An antibody Fv against the MmcQ protein

The starting design was an antibody Fv set against a largely helical face of MmcQ, a protein from Bacillota. Its structures and all the effects on binding described here were computed, not measured.

Target: MERKELLAYIEQKYQVQAEYLWQKFPTYAVFRQQANRKWFALVMTVPAAKLGLSGQGSEELLNVKLDPELVGLLKQMPGFLPAYHMNKATWISIRLKQIAAEQIKDLLAQSYDLTQK

Starting design: VH: QVQLVQSGAEVKKPGASVKVSCKASGYLFTDDAFHWVRQAPGQGLEWMGRIFLNEPNTKYAPRLQDRVTMTRDTSTSTVYMELSSLRSEDTAVYYCARDVVSEGEQMHVWGQGTTVTVSS VL: DVVMTQSPLSLPVTLGQPASISCKSSQSGSDFLWKLLLNWFQQRPGQSPRRLIYKASNLASGVPDRFSGSGSGTDFTLKISRVEAEDVGVYYCMQSLRVPYTFGQGTRLEIK

Here is the predicted structure of the unmutated complex.
């Protein structure tokens, strides 16, 4: 799933707008619940080297909040990384180019539902 | 090896409360979680909720959330389930079960069960 | 709530013959999430449940390799390649994707 496509999907599906909170990281897009302002998604472009990955260029990442049990399961799978910039027990990083779009949408829904409380 | 030992059988009247304990012995990870599952006589399994040892993310089955409270004592490696306003349909065997969250292993160890009988 | 429907509910099997138990969820979702959070448990007569299979197809520690799990989407299967006397008991599937976590009704396996 491409970054631009993902940003549009989140905005339309959840009726929210991306918030860009850091001048130094202009690609970091935060999405919040309307009622309680909790973050449910963070979209980032991160150099592969900063993630300890081989190869050149950058990774398109989506961070979502999940139950710790699901985070533990996903960390053992290809295409998932320990959360970049977030609590690693309750957040996970998804490599957008390695995970199917339907799976990304399902994980977004989990994060959205978890953060409504 | 981890073992879960539960408190003994209880007989209660309708309207009372019961508090069941589940003590873990052996090696525990700090991110472990514990579930409570009950089984009415001759019936299947019903999930009641889950509590973490060191995380405040406790979840209850919505059907029971007004009557169930789960607590923990990390110094004794013990978790508790308290069910209030008991009814005859709460008669069941109550099990605790442990997750190894860092390994993604759900309910890998179960306690021996605690029989709670609610009768007038 | 997600309803997990097992079939059959009663399964008489001849020793040494295969057995198959079906588990179907009432809600669709991501195939890989359902696989990750689909478990099977065995409860022998008079005992606590024990975990047989996690992640839909992974054998728990100490479970014989005559047990296997498979499935995708909403449909999951537990198989025993050759039933032994010690396999008598009730088998439950469980989903832990959505709260409340829910078990199937159970399948009672008996030796005929």
């Amino acid at each position: 799933m491409e970054r631009k496509e993902l940003l549009a999907y989140i905005e339309q599906k959840y009726q929210v707008q991306a918030e860009y909170l850091w001048q130094k990281f202009p690609t970091y897009a935060v999405f919040r619940q309307q009622a309680n302002r909790k973050w449910f998604a963070l979209v980032m472009t991160v150099p592969a080297a900063k993630l300890g990955l081989s190869g050149q260029g950058s990774e398109e990442l989506l961070n979502v909040k999940l139950d710790p049990e699901l985070v533990g399961l996903l960390k053992q799978m290809p295409g998932f990384l320990p959360a970049y910039h977030m609590n690693k027990a309750t957040w996970i990083s998804i490599r957008l180019k390695q995970i199917a779009a339907e799976q990304i949408k399902d994980l977004l829904a989990q994060s959205y539902d978890l953060t409504q409380k | 090896q981890v073992q879960l030992v539960q408190s003994g059988a209880e007989v209660k009247k309708p309207g009372a409360s019961v508090k069941v304990s589940c003590k873990a012995s052996g090696y525990l990870f700090t991110d472990d979680a514990f579930h409570w599952v009950r089984q009415a006589p001759g019936q299947g399994l019903e999930w009641m909720g889950r509590i973490f040892l060191n995380e405040p993310n406790t979840k209850y089955a919505p059907r029971l959330q007004d009557r169930v409270t789960m607590t923990r004592d990390t110094s004794t490696s013990t978790v508790y389930m308290e069910l209030s306003s008991l009814r005859s349909e709460d008669t069941a065997v109550y099990y605790c079960a442990r997750d190894v969250v860092s390994e993604g292993e759900q309910m890998h160890v179960w306690g021996q069960g605690t029989t709670v009988t609610v009768s007038s | 709530d997600v309803v997990m429907t097992q079939s059959p509910l009663s399964l008489p099997v001849t020793l040494g013959q295969p057995a198959s138990i079906s588990c179907k969820s009432s809600q669709s979702g991501s195939d890989f999430l359902w696989k990750l959070l689909l478990n099977w448990f065995q409860q022998r007569p008079g005992q606590s449940p024990r975990r047989l299979i996690y992640k839909a197809s992974n054998l728990a520690s100490g479970v014989p390799d005559r047990f296997s799990g498979s499935g995708s989407g909403t449909d999951f299967t537990l198989k025993i390649s050759r039933v032994e006397a010690e396999d008598v008991g009730v088998y439950y599937c469980m989903q832990s994707l959505r709260v409340p976590y829910t078990f199937g009704q159970g399948t009672r396996l008996e030796i005929k």

Residues are numbered sequentially along each chain, not by an antibody scheme. The heavy chain covered target residues D67 to E69. Heavy-chain F52 and V101 lay against P68, while heavy-chain R50 and K59 formed salt bridges with E69 and D67, respectively. Heavy-chain D99 sat near the similarly charged target E69, and the backbone of heavy-chain E103 hydrogen-bonded to target Q76.

The light chain met a more hydrophobic surface. Light-chain L33, L36, L37 and K55 together covered target L70, L73 and M77. Light-chain F32 rested among target F80, Q103 and L107, and light-chain S30 hydrogen-bonded to target D106. Each trial was made from, and compared with, the best design so far, called the reference.

Trial 1. Heavy-chain N57S with light-chain K55L and L97G was far inferior by the score. Light-chain K55 had leaned on target L73, whereas the other two residues had only grazed target P68 and Q110. The variant could not be placed reliably, so its new contacts and the mutation responsible remained unknown.

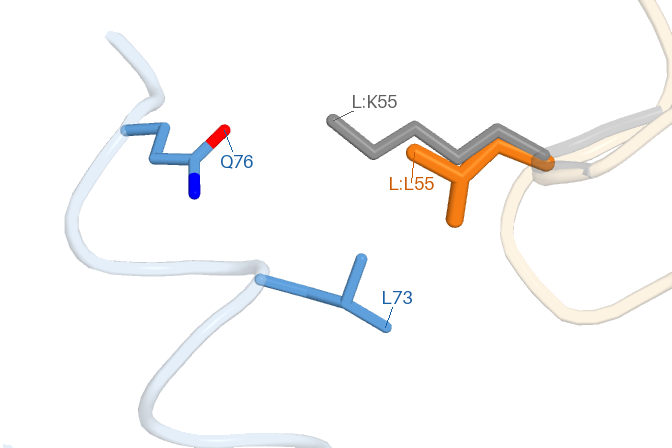
Light-chain K55L near target L73 and Q76, with the variant laid onto the earlier pose, the old side chain gray, the new one orange and target residues blue. Dashes in these pictures mark polar contacts in a single prediction; the text goes by what most predictions agree on, which may be fewer bonds.

Trial 2. Light-chain L33H alone was expected to hurt greatly. This CDR-L1 leucine had made a nonpolar contact with target L70, and no dependable pose emerged with histidine. A polar ring probably suited this hydrophobic surface less well than an aliphatic side chain.

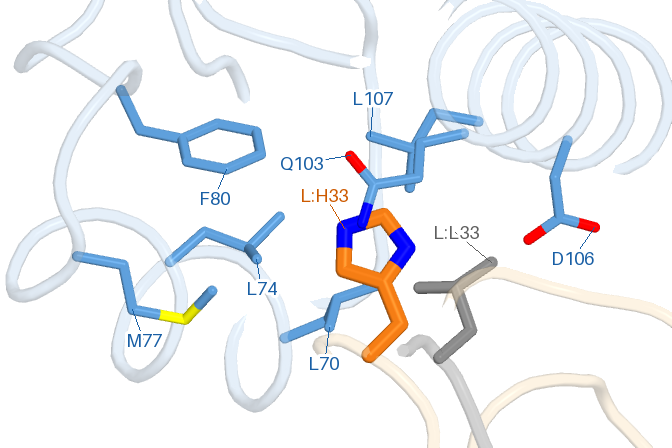
Light-chain L33H among target residues including L70, L74 and L107.

Trial 3. The heavy-chain combination R50N, F52N and S102Q was inferior by the score. It removed the arginine paired with target E69 and the ring lying on target P68; the serine had only brushed target Q76. The new arrangement was uncertain, but short, neutral asparagines plausibly replaced neither the charge nor the nonpolar surface of CDR-H2.

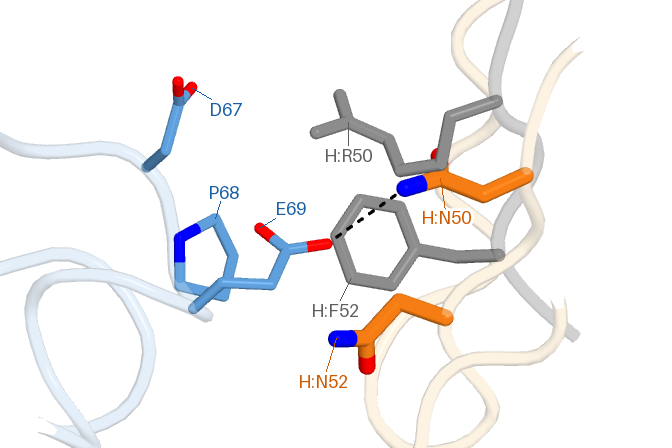
Heavy-chain F52N and R50N beside target D67, P68 and E69.

Trial 4. Light-chain F32W was superior by the score and entered the reference. Like phenylalanine, tryptophan touched target Q103 and L107, but it exchanged target F80 for L74 and both packed against and hydrogen-bonded to target D106. The indole offered a broader ring and an NH donor, which probably suited a hydrophobic patch with an acid at its edge.

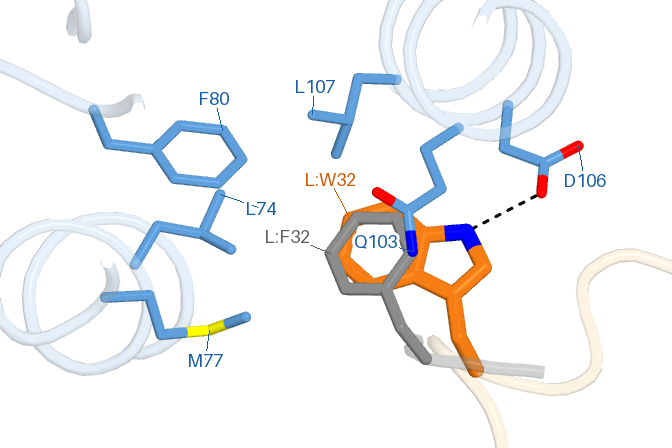
Light-chain F32W with target L74, F80, Q103, D106 and L107.

Trial 5. Together, heavy-chain N57L and G104W and light-chain W32T were expected to hurt severely. Threonine could hardly span the surface from target L74 to D106 as the indole had. Heavy-chain G104 had lain just within reach of target E69, L73 and Q76, where tryptophan might have been crowded, and heavy-chain N57 had skimmed target P68. Without a trustworthy pose or separate variants, these effects could not be disentangled.

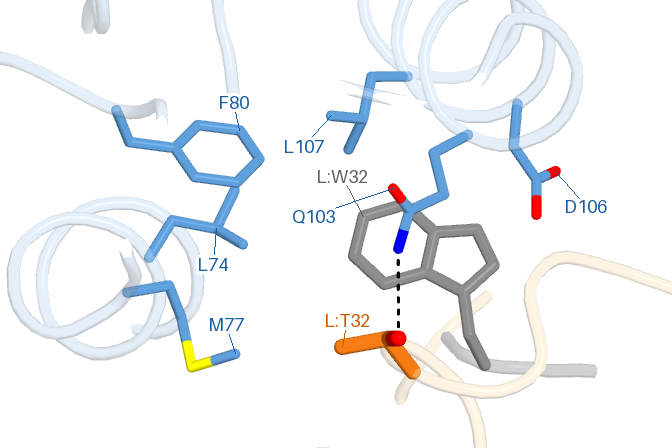
Light-chain W32T facing target L74, Q103, D106 and L107.

Trial 6. With light-chain W32K as the only mutation, the design was far inferior by the score. Lysine could in principle have paired with target D106, but the prediction settled on no clear complex. A positive charge apparently could not substitute for a broad ring against target L74 and L107.

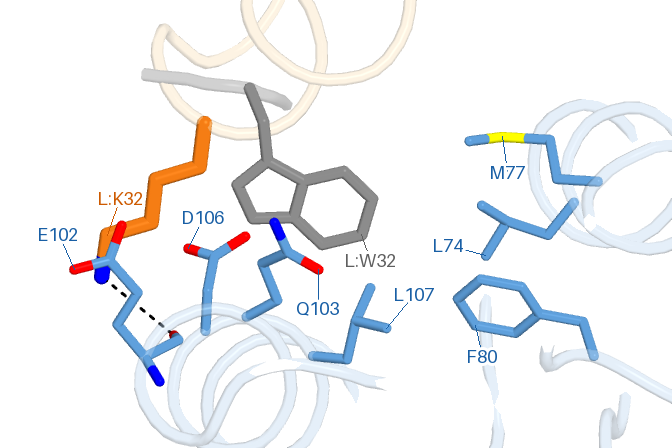
Light-chain W32K near target L74, E102, Q103, D106 and L107.

Trial 7. Heavy-chain E103L was expected to help, and it was carried forward. In the reference, this CDR-H3 glutamate had only marginal contact with target Q76; with leucine, the backbone hydrogen bond seen in the starting design returned. Because that bond used the main chain, the benefit may have come from loop positioning or the removal of a charge.

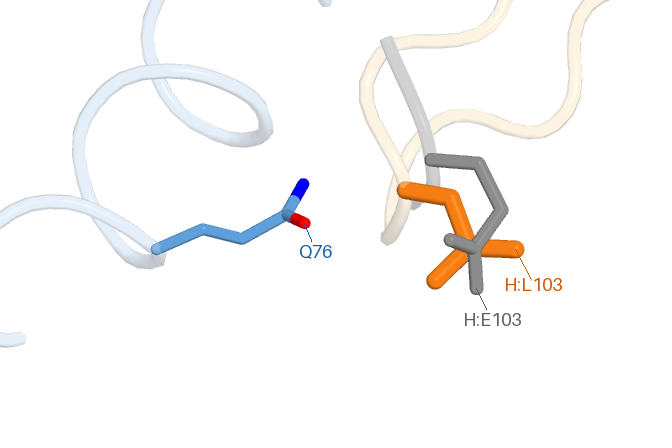
Heavy-chain E103L next to target Q76.

Trial 8. Heavy-chain A33G, F52Y and G104S gave a design inferior by the score. The tyrosine stayed on target P68 and hydrogen-bonded to target E69, which phenylalanine had simply packed against. The serine went beyond glycine's faint contacts, bonding to target Q76 and the backbone of target L73, while position 33 had no stable contact in either form. However, heavy-chain L103 lost its bond to target Q76, and light-chain L33 lost a contact with target Q110. The added hydrogen bonds perhaps failed to repay these losses and the cost of desolvating hydroxyl groups.

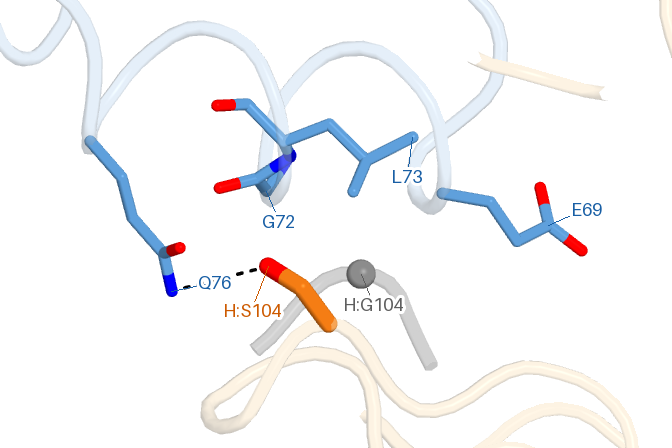
Heavy-chain G104S with target E69, G72, L73 and Q76.

Trial 9. The light-chain mutations S30K, L37K and L97M were expected to hurt considerably. K30 touched target D106 without the serine's hydrogen bond, M97 lost a glancing contact with target Q110, and K37 lay against target L70 and L73, where leucine had met L73. Heavy-chain H35 and Q106 gained hydrogen bonds to target E69, and the backbone bond to target Q76 passed from heavy-chain L103 to S102. Light-chain L33 also left target Q110. A charge placed among leucines was a likely cost, though it was not tested alone.

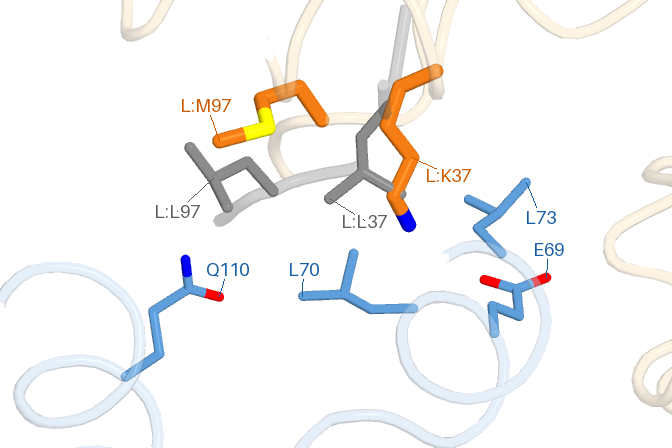
Light-chain L37K and L97M with target E69, L70, L73 and Q110.

Trial 10. Combining heavy-chain Q106S with light-chain K55L and L97K left the design far inferior by the score. The original residues had, respectively, rested on target E69, rested on target L73 and grazed target Q110. No reliable model showed what replaced those contacts. Both this trial and trial 1 carried light-chain K55L, but both also altered light-chain L97, so neither position could be singled out.

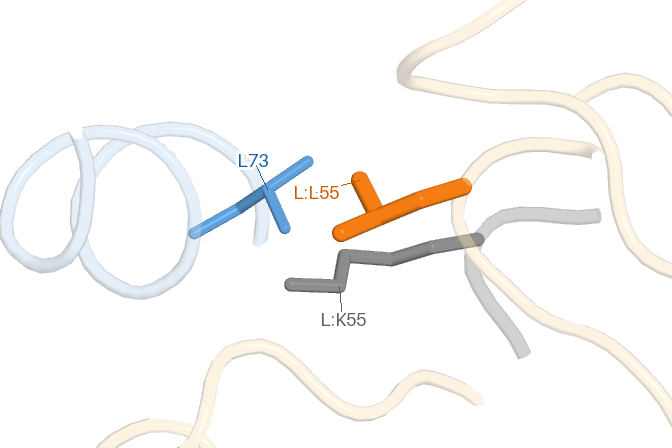
Light-chain K55L beside target L73.

Trial 11. Heavy-chain F52N and Q106N, made with light-chain W32Y, were expected to hurt greatly. The asparagines shortened side chains that had covered target P68 and E69, while tyrosine replaced the indole bonded to target D106. Both halves of the interface may have suffered, although the variant's placement was too uncertain to show how.

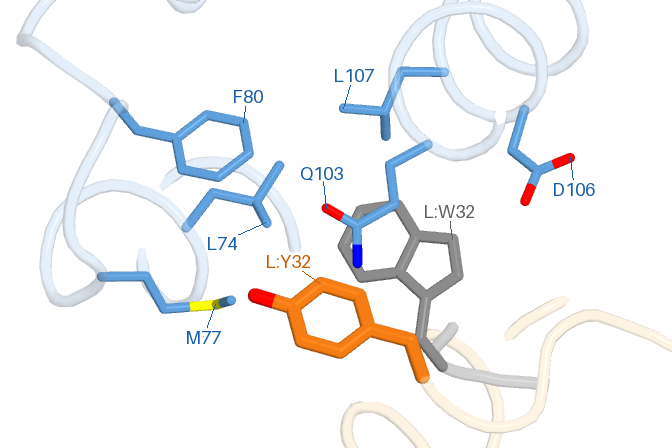
Light-chain W32Y, overlaid on the earlier pose, near target L74, Q103, D106 and L107.

Trial 12. On its own, light-chain W32Y was far inferior by the score. No convincing pose was found, even though tyrosine is aromatic and can donate a hydrogen bond. This suggested that the size of the indole and the position of its donor mattered for reaching target L74, L107 and D106 together. This mutation alone could have accounted for the outcome of trial 11.

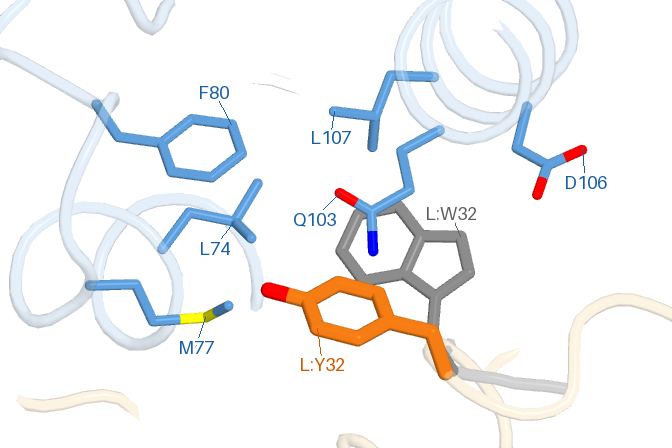
Light-chain W32Y, superposed on the earlier pose, with target L74, M77, F80, D106 and L107.

Trial 13. A variant bearing heavy-chain K59H and light-chain W32M and L36M was far inferior by the score. It replaced the lysine paired with target D67, the indole at target D106 and the leucine on target M77. Its own contacts could not be established. The result agreed with the other replacements of light-chain W32, but did not isolate the effect of methionine there.

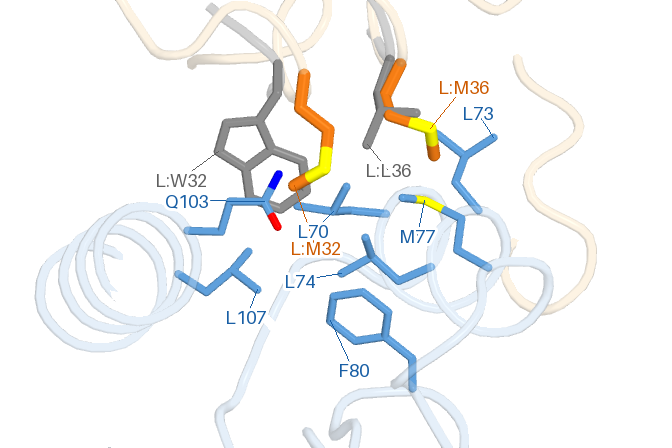
Light-chain W32M and L36M, laid onto the earlier pose, among target L70, L73, L74, M77 and L107.

Trial 14. Heavy-chain E55L, D99S and V101P were expected to help, and all three joined the reference. S99 hydrogen-bonded to target E69, where aspartate had brought a like charge close. P101 kept valine's contact with target P68 and added E69, while L55 lay on target P68 and A89 in place of glutamate's contact with target T90. Heavy-chain H35 and Q106 also gained hydrogen bonds to target E69, and heavy-chain N57 settled against target P68, though heavy-chain L103 lost its bond to target Q76. Relief of repulsion and fuller packing were both plausible causes, and the credit belonged to the set.

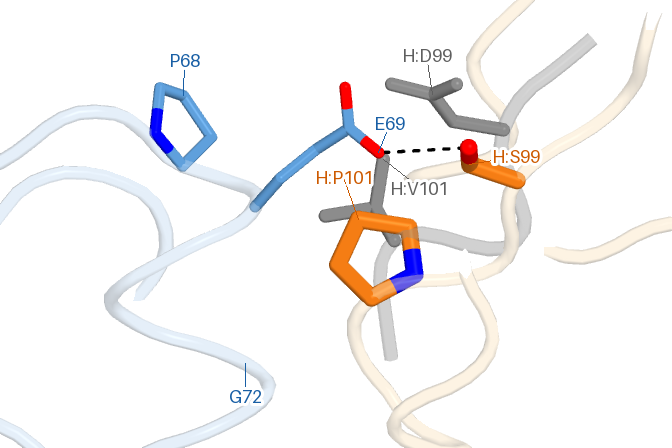
Heavy-chain V101P and D99S beside target P68, E69 and G72.

Trial 15. Light-chain W34Q, K35R and R98H proved superior by the score and were kept. Positions 34 and 35 had no lasting contact with the target before or after. H98 gave up arginine's faint contacts with target Q110 and D113, and light-chain S30 lost its hydrogen bond to target D106. The contacts did not explain the gain.

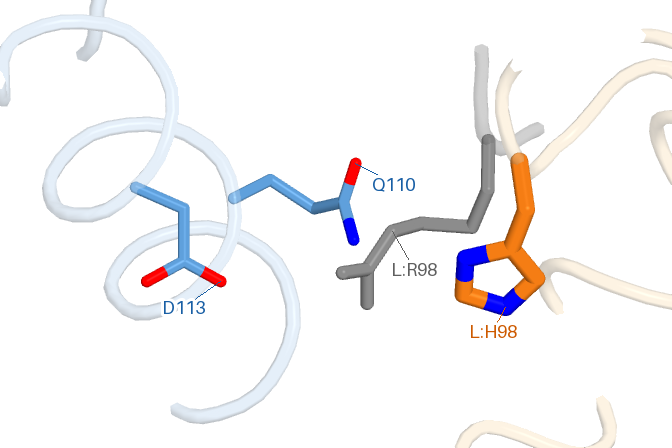
Light-chain R98H with target Q110 and D113.

The design from trial 15 was the best overall, far superior to the start by the score and with a confidently predicted interface. It carried heavy-chain E55L, D99S, V101P and E103L, and light-chain F32W, W34Q, K35R and R98H.

Final design: VH: QVQLVQSGAEVKKPGASVKVSCKASGYLFTDDAFHWVRQAPGQGLEWMGRIFLNLPNTKYAPRLQDRVTMTRDTSTSTVYMELSSLRSEDTAVYYCARSVPSLGEQMHVWGQGTTVTVSS VL: DVVMTQSPLSLPVTLGQPASISCKSSQSGSDWLQRLLLNWFQQRPGQSPRRLIYKASNLASGVPDRFSGSGSGTDFTLKISRVEAEDVGVYYCMQSLHVPYTFGQGTRLEIK

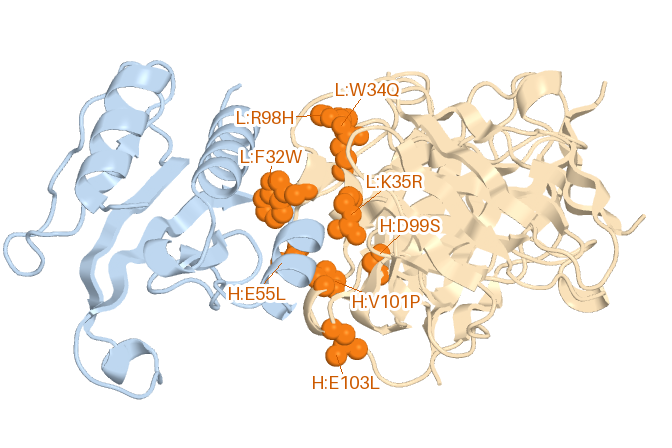
The whole final complex, with the target pale blue, the binder pale orange and side chains that differ from the start as orange spheres.

On the helical surface of the target, the predictions favored tryptophan at light-chain 32, lying on target L74, Q103 and L107 and hydrogen-bonding to D106. Phenylalanine did less well there, and tyrosine and lysine far less well. Leucines at light-chain 33, 36 and 37 covered target L70, L73 and M77, with the most direct evidence for position 33.

Around target E69, the predictions favored hydrogen-bond donors at heavy-chain H35, S99 and Q106, together with the positive charge of heavy-chain R50, which also paired with target D67. Target P68 was surrounded by the nonpolar heavy-chain F52, L55 and P101, joined by N57. These preferences rested on modelled contacts and grouped mutations, whereas leucine over glutamate at heavy-chain 103 was tested alone. The predictions argued against replacing the tryptophan or putting polar side chains on the target's leucines and, less directly, against an acid beside target E69 or new hydrogen bonds gained at the expense of existing contacts.